The target is the archaeal small ribosomal subunit protein eS27.

Target sequence: MPQIKQLILTPRSAFLKIKCPKCGMERIVFSHSTHKVYCEGCGELLVIPTGGKAIINSKEIKRVDL

Starting nanobody, numbered sequentially along the chain: QVKLQESGGGLVQPGGSLRLSCASSVPLSSIDVMGWYRQAPGKQRELVAGISIRGRTDYADSVKGRFTISRDDAKNTVFLQMNSLTTEDTAVYYCNAIRVRGGDQYDYWGQGTQVTVSS

The predicted pose of the binder on its target:
């Protein structure tokens, strides 16, 4: 069962602080990634591209104003 | 290819200060986000601070007011000034660079530098 807890609230691209749902490792990801992104700690698929806003598989998602 | 080299780690007493440096093999103007992460023994890697190409910053709650991330584009270097250190800040600190090209995210990591806060 995917654990998608938050949605991306704006159409503009942003950097997101996410936390791996399996191991809890934190990282920053691009909201409109065109590539799959995997957790470097455990290999869990974190970011699934859609041609626009990506689907983010994370325990927590925080938009960071970077 | 972006190569990152951390330096400035070491042993320090509680209440002390350290400044970490992360030298980049490419101009910082070609990097969208630089960040410092840390991993303490038995814990997962966590974001400490980030700074964008625009100079905007973000900090973990646990370090706000004590740590400052900054960049020097002429030196291709990002710094982490760490003040008022406690034993809870003991960790390997990693520098990270994120480049976004055509929507693709590319991550680059340094090898890490050890910070030990011990009385």
């Amino acid at each position: 069962m995917p654990q998608i807890k938050q949605l991306i609230l704006t159409p503009r691209s942003a950097f997101l602080k996410i936390k791996c749902p399996k191991c809890g490792m934190e990282r920053i990801v691009f909201s409109h990634s065109t590539h799959k992104v995997y957790c470097e700690g455990c290999g869990e698929l974190l970011v699934i591209p859609t041609g626009g806003k990506a689907i983010i598989n994370s325990k927590e998602i925080k938009r960071v104003d970077l | 290819q972006v190569k990152l080299q951390e330096s400035g780690g070491g042993l320090v007493q509680p209440g002390g200060s350290l400044r970490l440096s992360c030298a980049s093999s490419v101009p910082l103007s070609s990097i969208d986000v630089m960040g410092w992460y840390r991993q303490a023994p038995g814990k997962q890697r966590e974001l400490v601070a980030g700074i964008s190409i625009r100079g905007r910053t973000d900090y973990a709650d646990s370090v706000k007011g004590r740590f400052t991330i900054s960049r020097d584009d002429a030196k291709n270097t990002v710094f982490l000034q760490m003040n008022s250190l406690t034993t809870e800040d003991t960790a390997v600190y990693y520098c990270n660079a994120i480049r976004v090209r055509g929507g693709d995210q590319y991550d680059y990591w340094g090898q890490g530098t050890q910070v030990t806060v011990s009385s």

All structures and binding changes here are computational predictions, not experimental observations.

## Round 1: S52Y, D58N, V100A

The binder takes S52Y and D58N in CDR2 with V100A in CDR3, and predicted binding is reduced. In the starting design, our first template, these positions rest against target L66, V64 and the F15/F30 pair, respectively. The variant cannot be placed reliably on the target, so there are no new contacts to interpret.

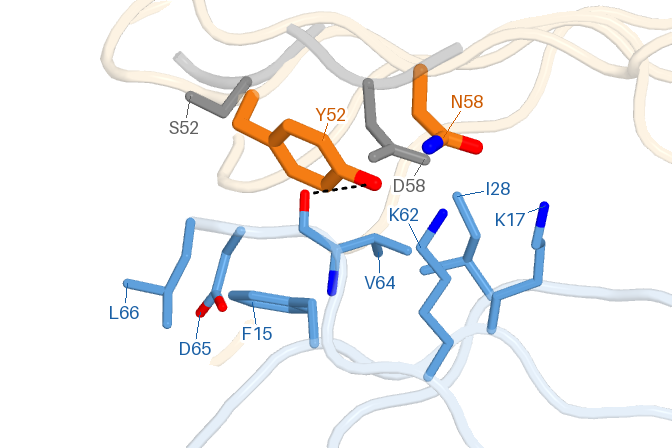
S52Y and D58N near target V64, D65 and L66, with old side chains gray, new ones orange and target residues blue. Each close-up shows one of several predicted models, with close polar atoms joined by dashes; the text goes by what most predictions agree on, which may be fewer bonds.

## Round 2: D32N

D32N, in CDR1, is predicted to be neutral. Aspartate and asparagine both merely graze target F15, so the charge seems to matter little here. The template keeps D32.

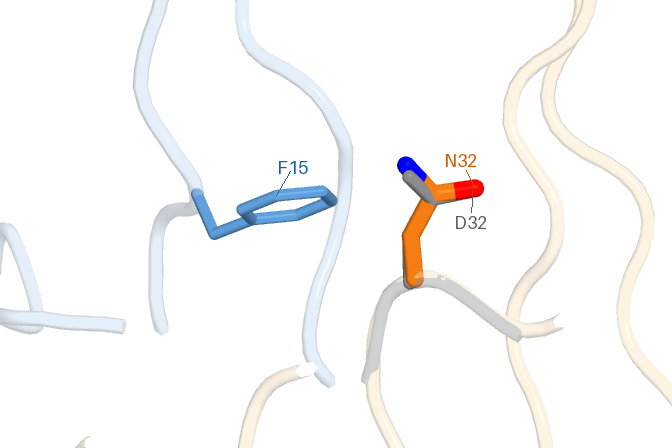
D32N beside target F15.

## Round 3: S52Y, R56N, T57M

Three CDR2 edits, S52Y, R56N and T57M, come out behind in the prediction. In the template, S52 and R56 lie against target L66, T57 just brushes it, and R56 forms a salt bridge with target D65. No dependable pose emerges, and the edits are dropped. S52Y is common to both setbacks so far, but has company each time.

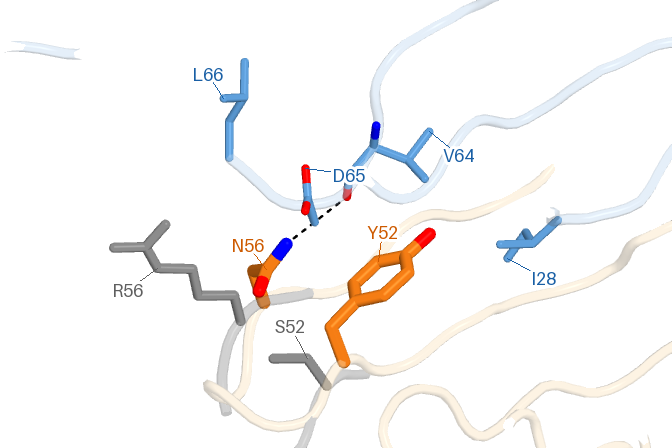
R56N and S52Y with target V64, D65 and L66.

## Round 4: D58M, I98L

Pairing D58M in CDR2 with I98L in CDR3 is predicted to be beneficial. M58 keeps the contact with target V64 and also reaches L66, while L98 keeps target I28 and adds F15. Both extend nonpolar contact over hydrophobic surface, a plausible source of the gain, though this round cannot divide the credit. Both enter the template.

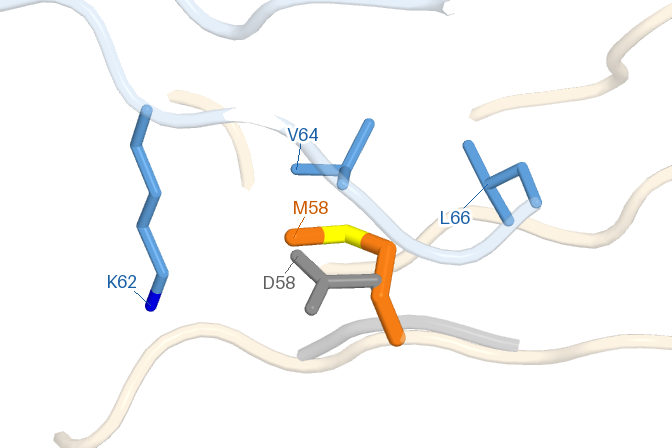
D58M among target K62, V64 and L66.

## Round 5: D107S

With D107S in CDR3, predicted binding is improved. The aspartate's salt bridge to target R27 gives way to a serine hydrogen bond to target E40. Binder L98 picks up target V29 and binder W109 picks up target M25, while binder D104 loses its hydrogen bond to target T34.

A salt bridge need not be a net asset: with the target's E40 nearby, a small neutral hydroxyl may fit better than another carboxylate. S107 is carried forward.

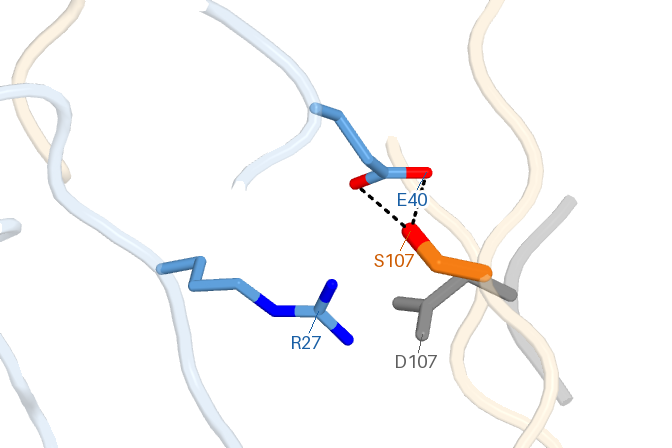
D107S with target R27 and E40.

## Round 6: V33L, G103A

V33L in CDR1 and G103A in CDR3 are together predicted to be strongly deleterious. Template V33 sits against target F15 and L66, and G103 hydrogen-bonds to target T34, backbone to backbone. Each edit adds only one carbon, yet the model finds no convincing complex. Crowding is conceivable at either site, and neither edit is kept.

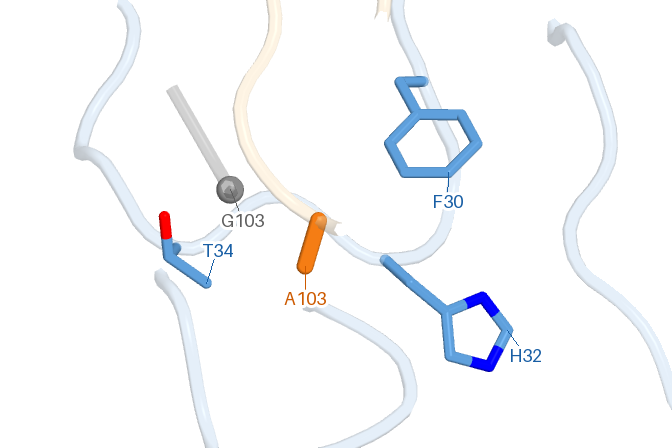
G103A near target F30, H32 and T34.

## Round 7: S52L

S52L alone, in CDR2, makes predicted binding much weaker. Serine touches target L66, whereas leucine lies against target V64 and D65. Its neighbours suffer too: binder V33 loses target L66, R54 loses its hydrogen bond to that residue's backbone, and R56 loses its salt bridge to target D65.

A few contacts appear in CDR1 and CDR3, but the larger side chain probably unseats the target's C-terminal tail. S52 stays.

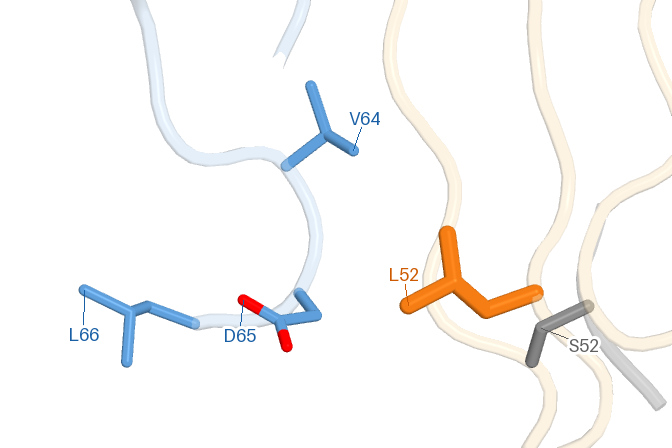
S52L beside target V64, D65 and L66.

## Round 8: S52P, L98E, S107N

The combination of S52P, L98E and S107N falls far behind in the prediction and is discarded. It alters the serine next to target L66, the leucine on target F15, I28 and V29, and the hydrogen-bond partner of target E40. Burying a carboxylate in a nonpolar patch should be costly, and proline could distort CDR2, but without a trustworthy pose these remain guesses.

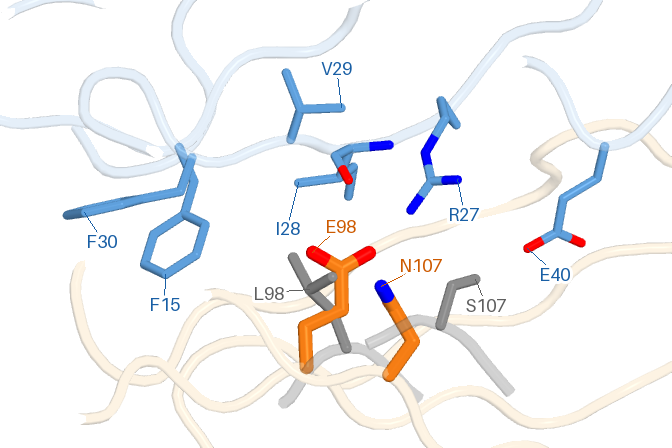
L98E and S107N with target F15, R27, I28, V29 and E40.

## Round 9: R56G, L98D, V100T

R56G, L98D and V100T together are predicted to be very harmful. Glycine removes the side chain that pairs with target D65, aspartate puts charge where leucine meets target F15, I28 and V29, and threonine adds polarity where valine touches target F30. Any of these could contribute, and the binder's placement is too uncertain to tell. The template stands.

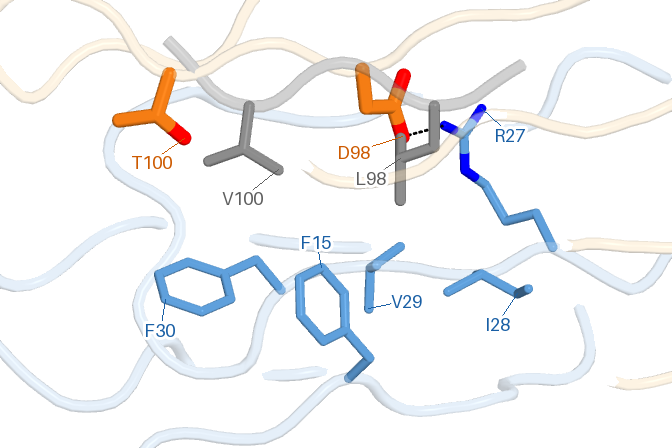
L98D and V100T near target F15, I28, V29 and F30.

## Round 10: R56P

R56P, in CDR2, leaves predicted binding essentially unchanged. Proline still touches target L66 but gives up both packing and the salt bridge with target D65. Elsewhere, binder D104 and Q105 gain hydrogen bonds to target T34 and S33, and binder L98 loses target V29. The salt bridge seems dispensable here, or its loss is offset. The template retains R56.

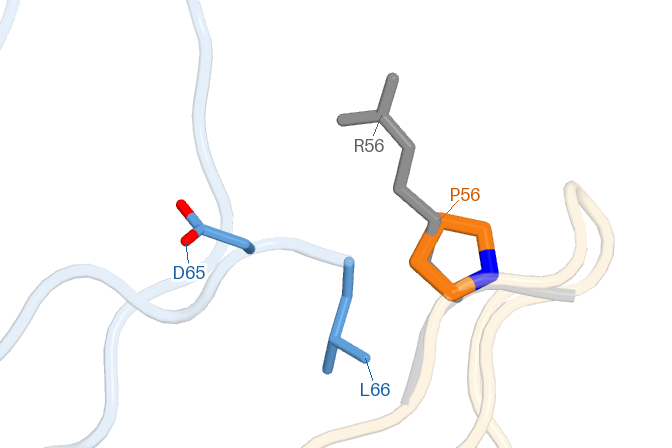
R56P beside target D65 and L66.

## Round 11: L98I

L98I restores the original CDR3 residue, and predicted binding is reduced. Leucine spans target F15, I28 and V29, but isoleucine reaches only I28. Also lost are the hydrogen bonds from binder R54 and S107 to target L66 and E40, and the contact of binder W109 with target M25.

The two side chains are isomers, so shape is the likely cause: leucine branches farther from the backbone. L98 stays, now with evidence of its own.

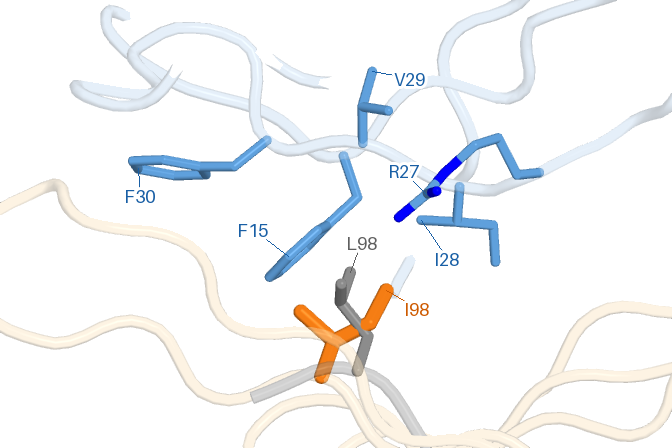
L98I among target F15, I28, V29 and F30.

## Round 12: I51M, G103H, Q105W

I51M in CDR2, with G103H and Q105W in CDR3, is predicted to be strongly deleterious. Position 51 loses its faint touch on target L66, and H103 keeps a hydrogen bond to target T34 but not the backbone pairing. W105 spreads onto target S33 and H35 and hydrogen-bonds to S33, while losing glutamine's bond to the backbone of target F30.

Broader coverage may be a poor exchange for those backbone hydrogen bonds, although no edit is isolated. None is adopted.

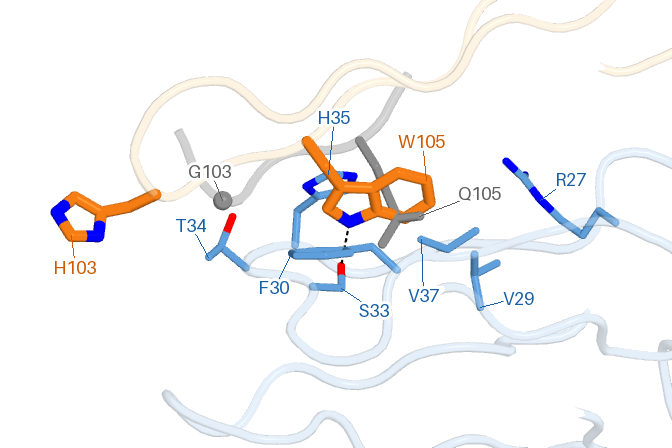
Q105W and G103H with target V29, F30, S33, T34, H35 and V37.

## Round 13: D32F, L98E, G102R

With D32F, L98E and G102R, predicted binding is far weaker, and the template is retained. Its D32 only skims target F15 and its G102 has no steady partner, whereas L98 lies on the hydrophobic patch. No credible pose is found, as with every acidic replacement of L98 so far. That makes L98E the leading suspect without clearing the others.

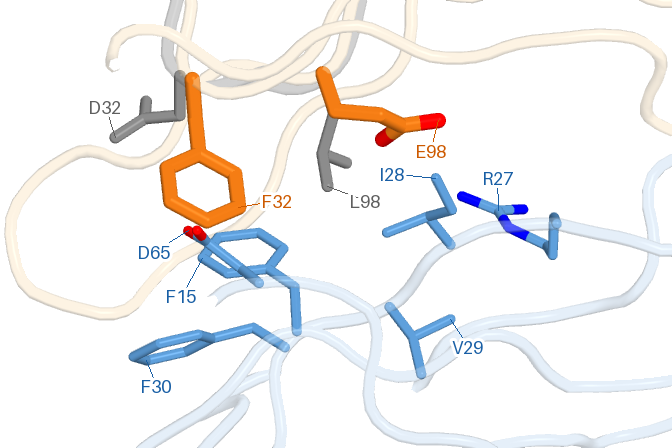
L98E and D32F near target F15, I28, V29 and F30.

## Round 14: G103F

G103F, in CDR3, is predicted to be harmless. The backbone pairing with target T34 survives, and phenylalanine lies against target H32, S33 and T34. Its second hydrogen bond to T34 disappears, binder D104 gains one, and binder Q105 loses target V29. There appears to be room for a large side chain but no net reward, so G103 remains.

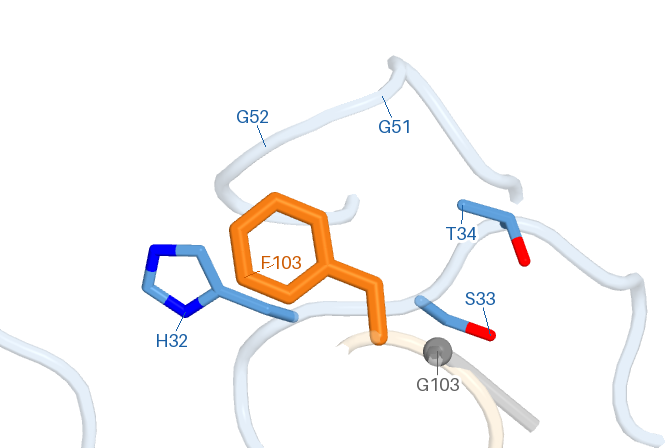
G103F alongside target H32, S33 and T34.

## Round 15: D32N, V100I, D104R

D32N in CDR1, with V100I and D104R in CDR3, comes out ahead in the prediction. N32 still only grazes target F15, but I100 touches both target F15 and F30, where the template's valine reaches just F30. R104 stays against target H35, trading a hydrogen bond to it for one from its own backbone to target T34. Binder G102 and Q105 gain bonds to target T34 and S33, while binder L98 loses target V29.

Since D32N alone is predicted to be neutral, the CDR3 edits are the likelier contributors. All three join the template.

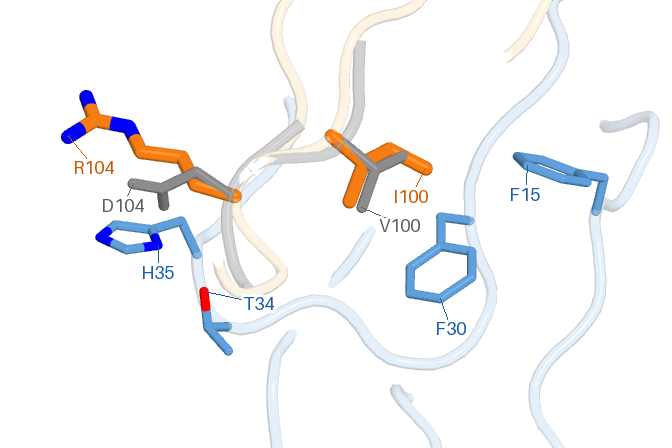
D104R and V100I with target F15, F30, T34 and H35.

## Round 16: R104D, S107D

R104D and S107D put two aspartates back into CDR3, and predicted binding is sharply reduced. D104 keeps arginine's contacts and adds a hydrogen bond to target T34, while D107 swaps target E40 for the old salt bridge with target R27. Binder Q105 gains a bond to the backbone of target I28, but loses its packing on target F30. Binder L98 and G102 also let go of target F15 and T34.

The added negative charge may shift the loop unfavorably, in line with round 5. Both edits are rejected.

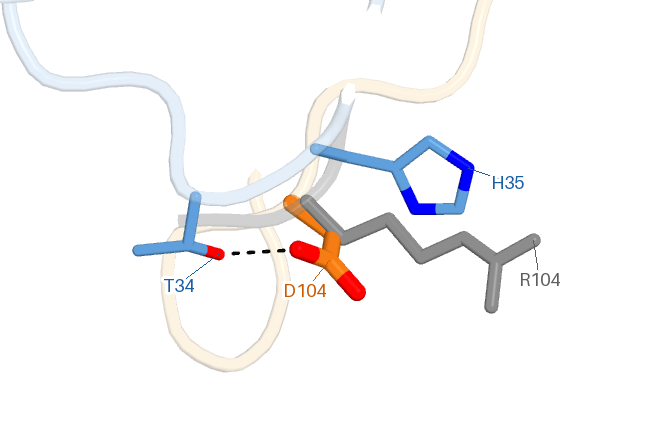
R104D beside target T34 and H35.

## Round 17: N32D, G103Q

N32D with G103Q is predicted to be harmful. Position 32 stays at the fringe of target F15. Q103 keeps glycine's hydrogen bonds and adds packing against target T34, but its neighbours G102 and R104 both lose their backbone bonds to that threonine. This points toward G103Q, and the template is left as it is.

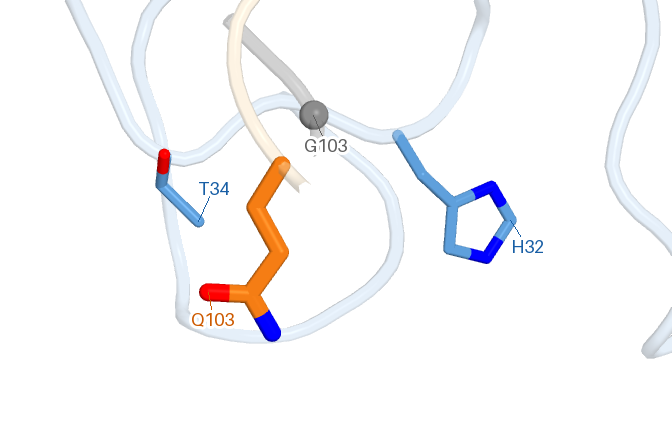
G103Q near target H32 and T34.

## Round 18: R56V

R56V, in CDR2, gives weaker predicted binding. Valine holds on to target L66 but loses the packing and salt bridge with target D65. Proline gives up the same contacts at no predicted cost in round 10, on an earlier template, so that loss alone does not explain the result. R56 is kept.

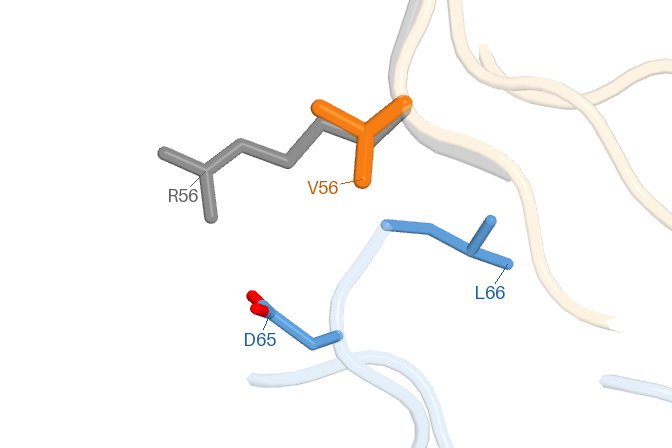
R56V with target D65 and L66.

## Round 19: G103S

G103S, in CDR3, is predicted to be deleterious and is not taken up. Like glutamine, serine keeps its own bonds to target T34 and packs against it, while binder G102 and R104 lose theirs. Glycine may allow a turn in which all three backbones engage that threonine. This would also fit the tolerance of phenylalanine in round 14, whose template lacks the two flanking bonds.

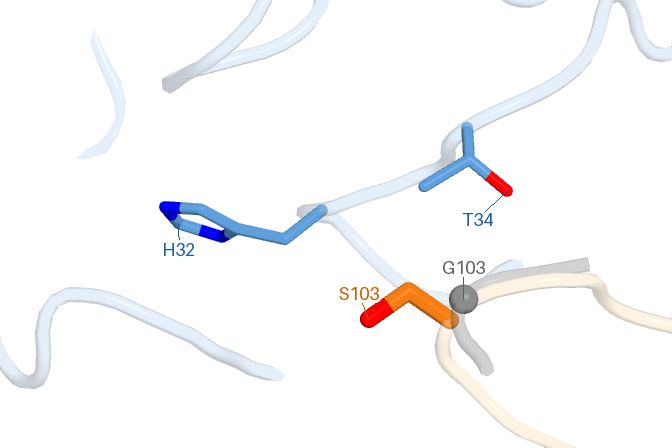
G103S beside target H32 and T34.

## The best design

The template from round 15 is the best overall, with predicted binding far stronger than at the start and a confidently modelled interface. It carries D32N, D58M, I98L, V100I, D104R and D107S.

Final sequence: QVKLQESGGGLVQPGGSLRLSCASSVPLSSINVMGWYRQAPGKQRELVAGISIRGRTMYADSVKGRFTISRDDAKNTVFLQMNSLTTEDTAVYYCNALRIRGGRQYSYWGQGTQVTVSS

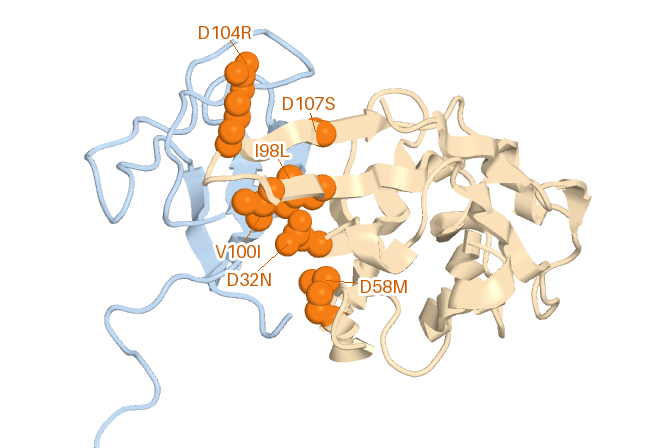
The whole final complex, with the target pale blue, the binder pale orange and side chains that differ from the start as orange spheres.

## What this target wants

The predictions favor well-shaped aliphatic side chains over the target's F15, I28 and F30. Leucine outperforms isoleucine at binder position 98, and every variant with an acid there does badly, always alongside other edits. Binder I100 on this patch and M58 on target V64 and L66 fit the same hydrophobic theme, though neither is tested alone.

At the target's C-terminal tail, the predictions favor keeping the binder's small S52 and avoiding bulk there. Arginine at 56 is a sound partner for target D65; proline is tolerated, while valine carries a cost.

Around target S33, T34 and H35, the favored binder offers backbone hydrogen bonds from G102, G103 and R104, with Q105 bonding to target S33 and the backbone of F30. No replacement for G103 improves the prediction. Near target E40, neutral serine is preferred at binder position 107, and aspartates at 104 and 107 together are best avoided.

The binder's framework residues Y37, Q44, R45, L47 and W109 carry the rest of the modelled interface, mainly along target residues 23 to 28 and E40, and are never edited. Across the loops, the predictions favor added packing that leaves neighbouring backbone hydrogen bonds intact.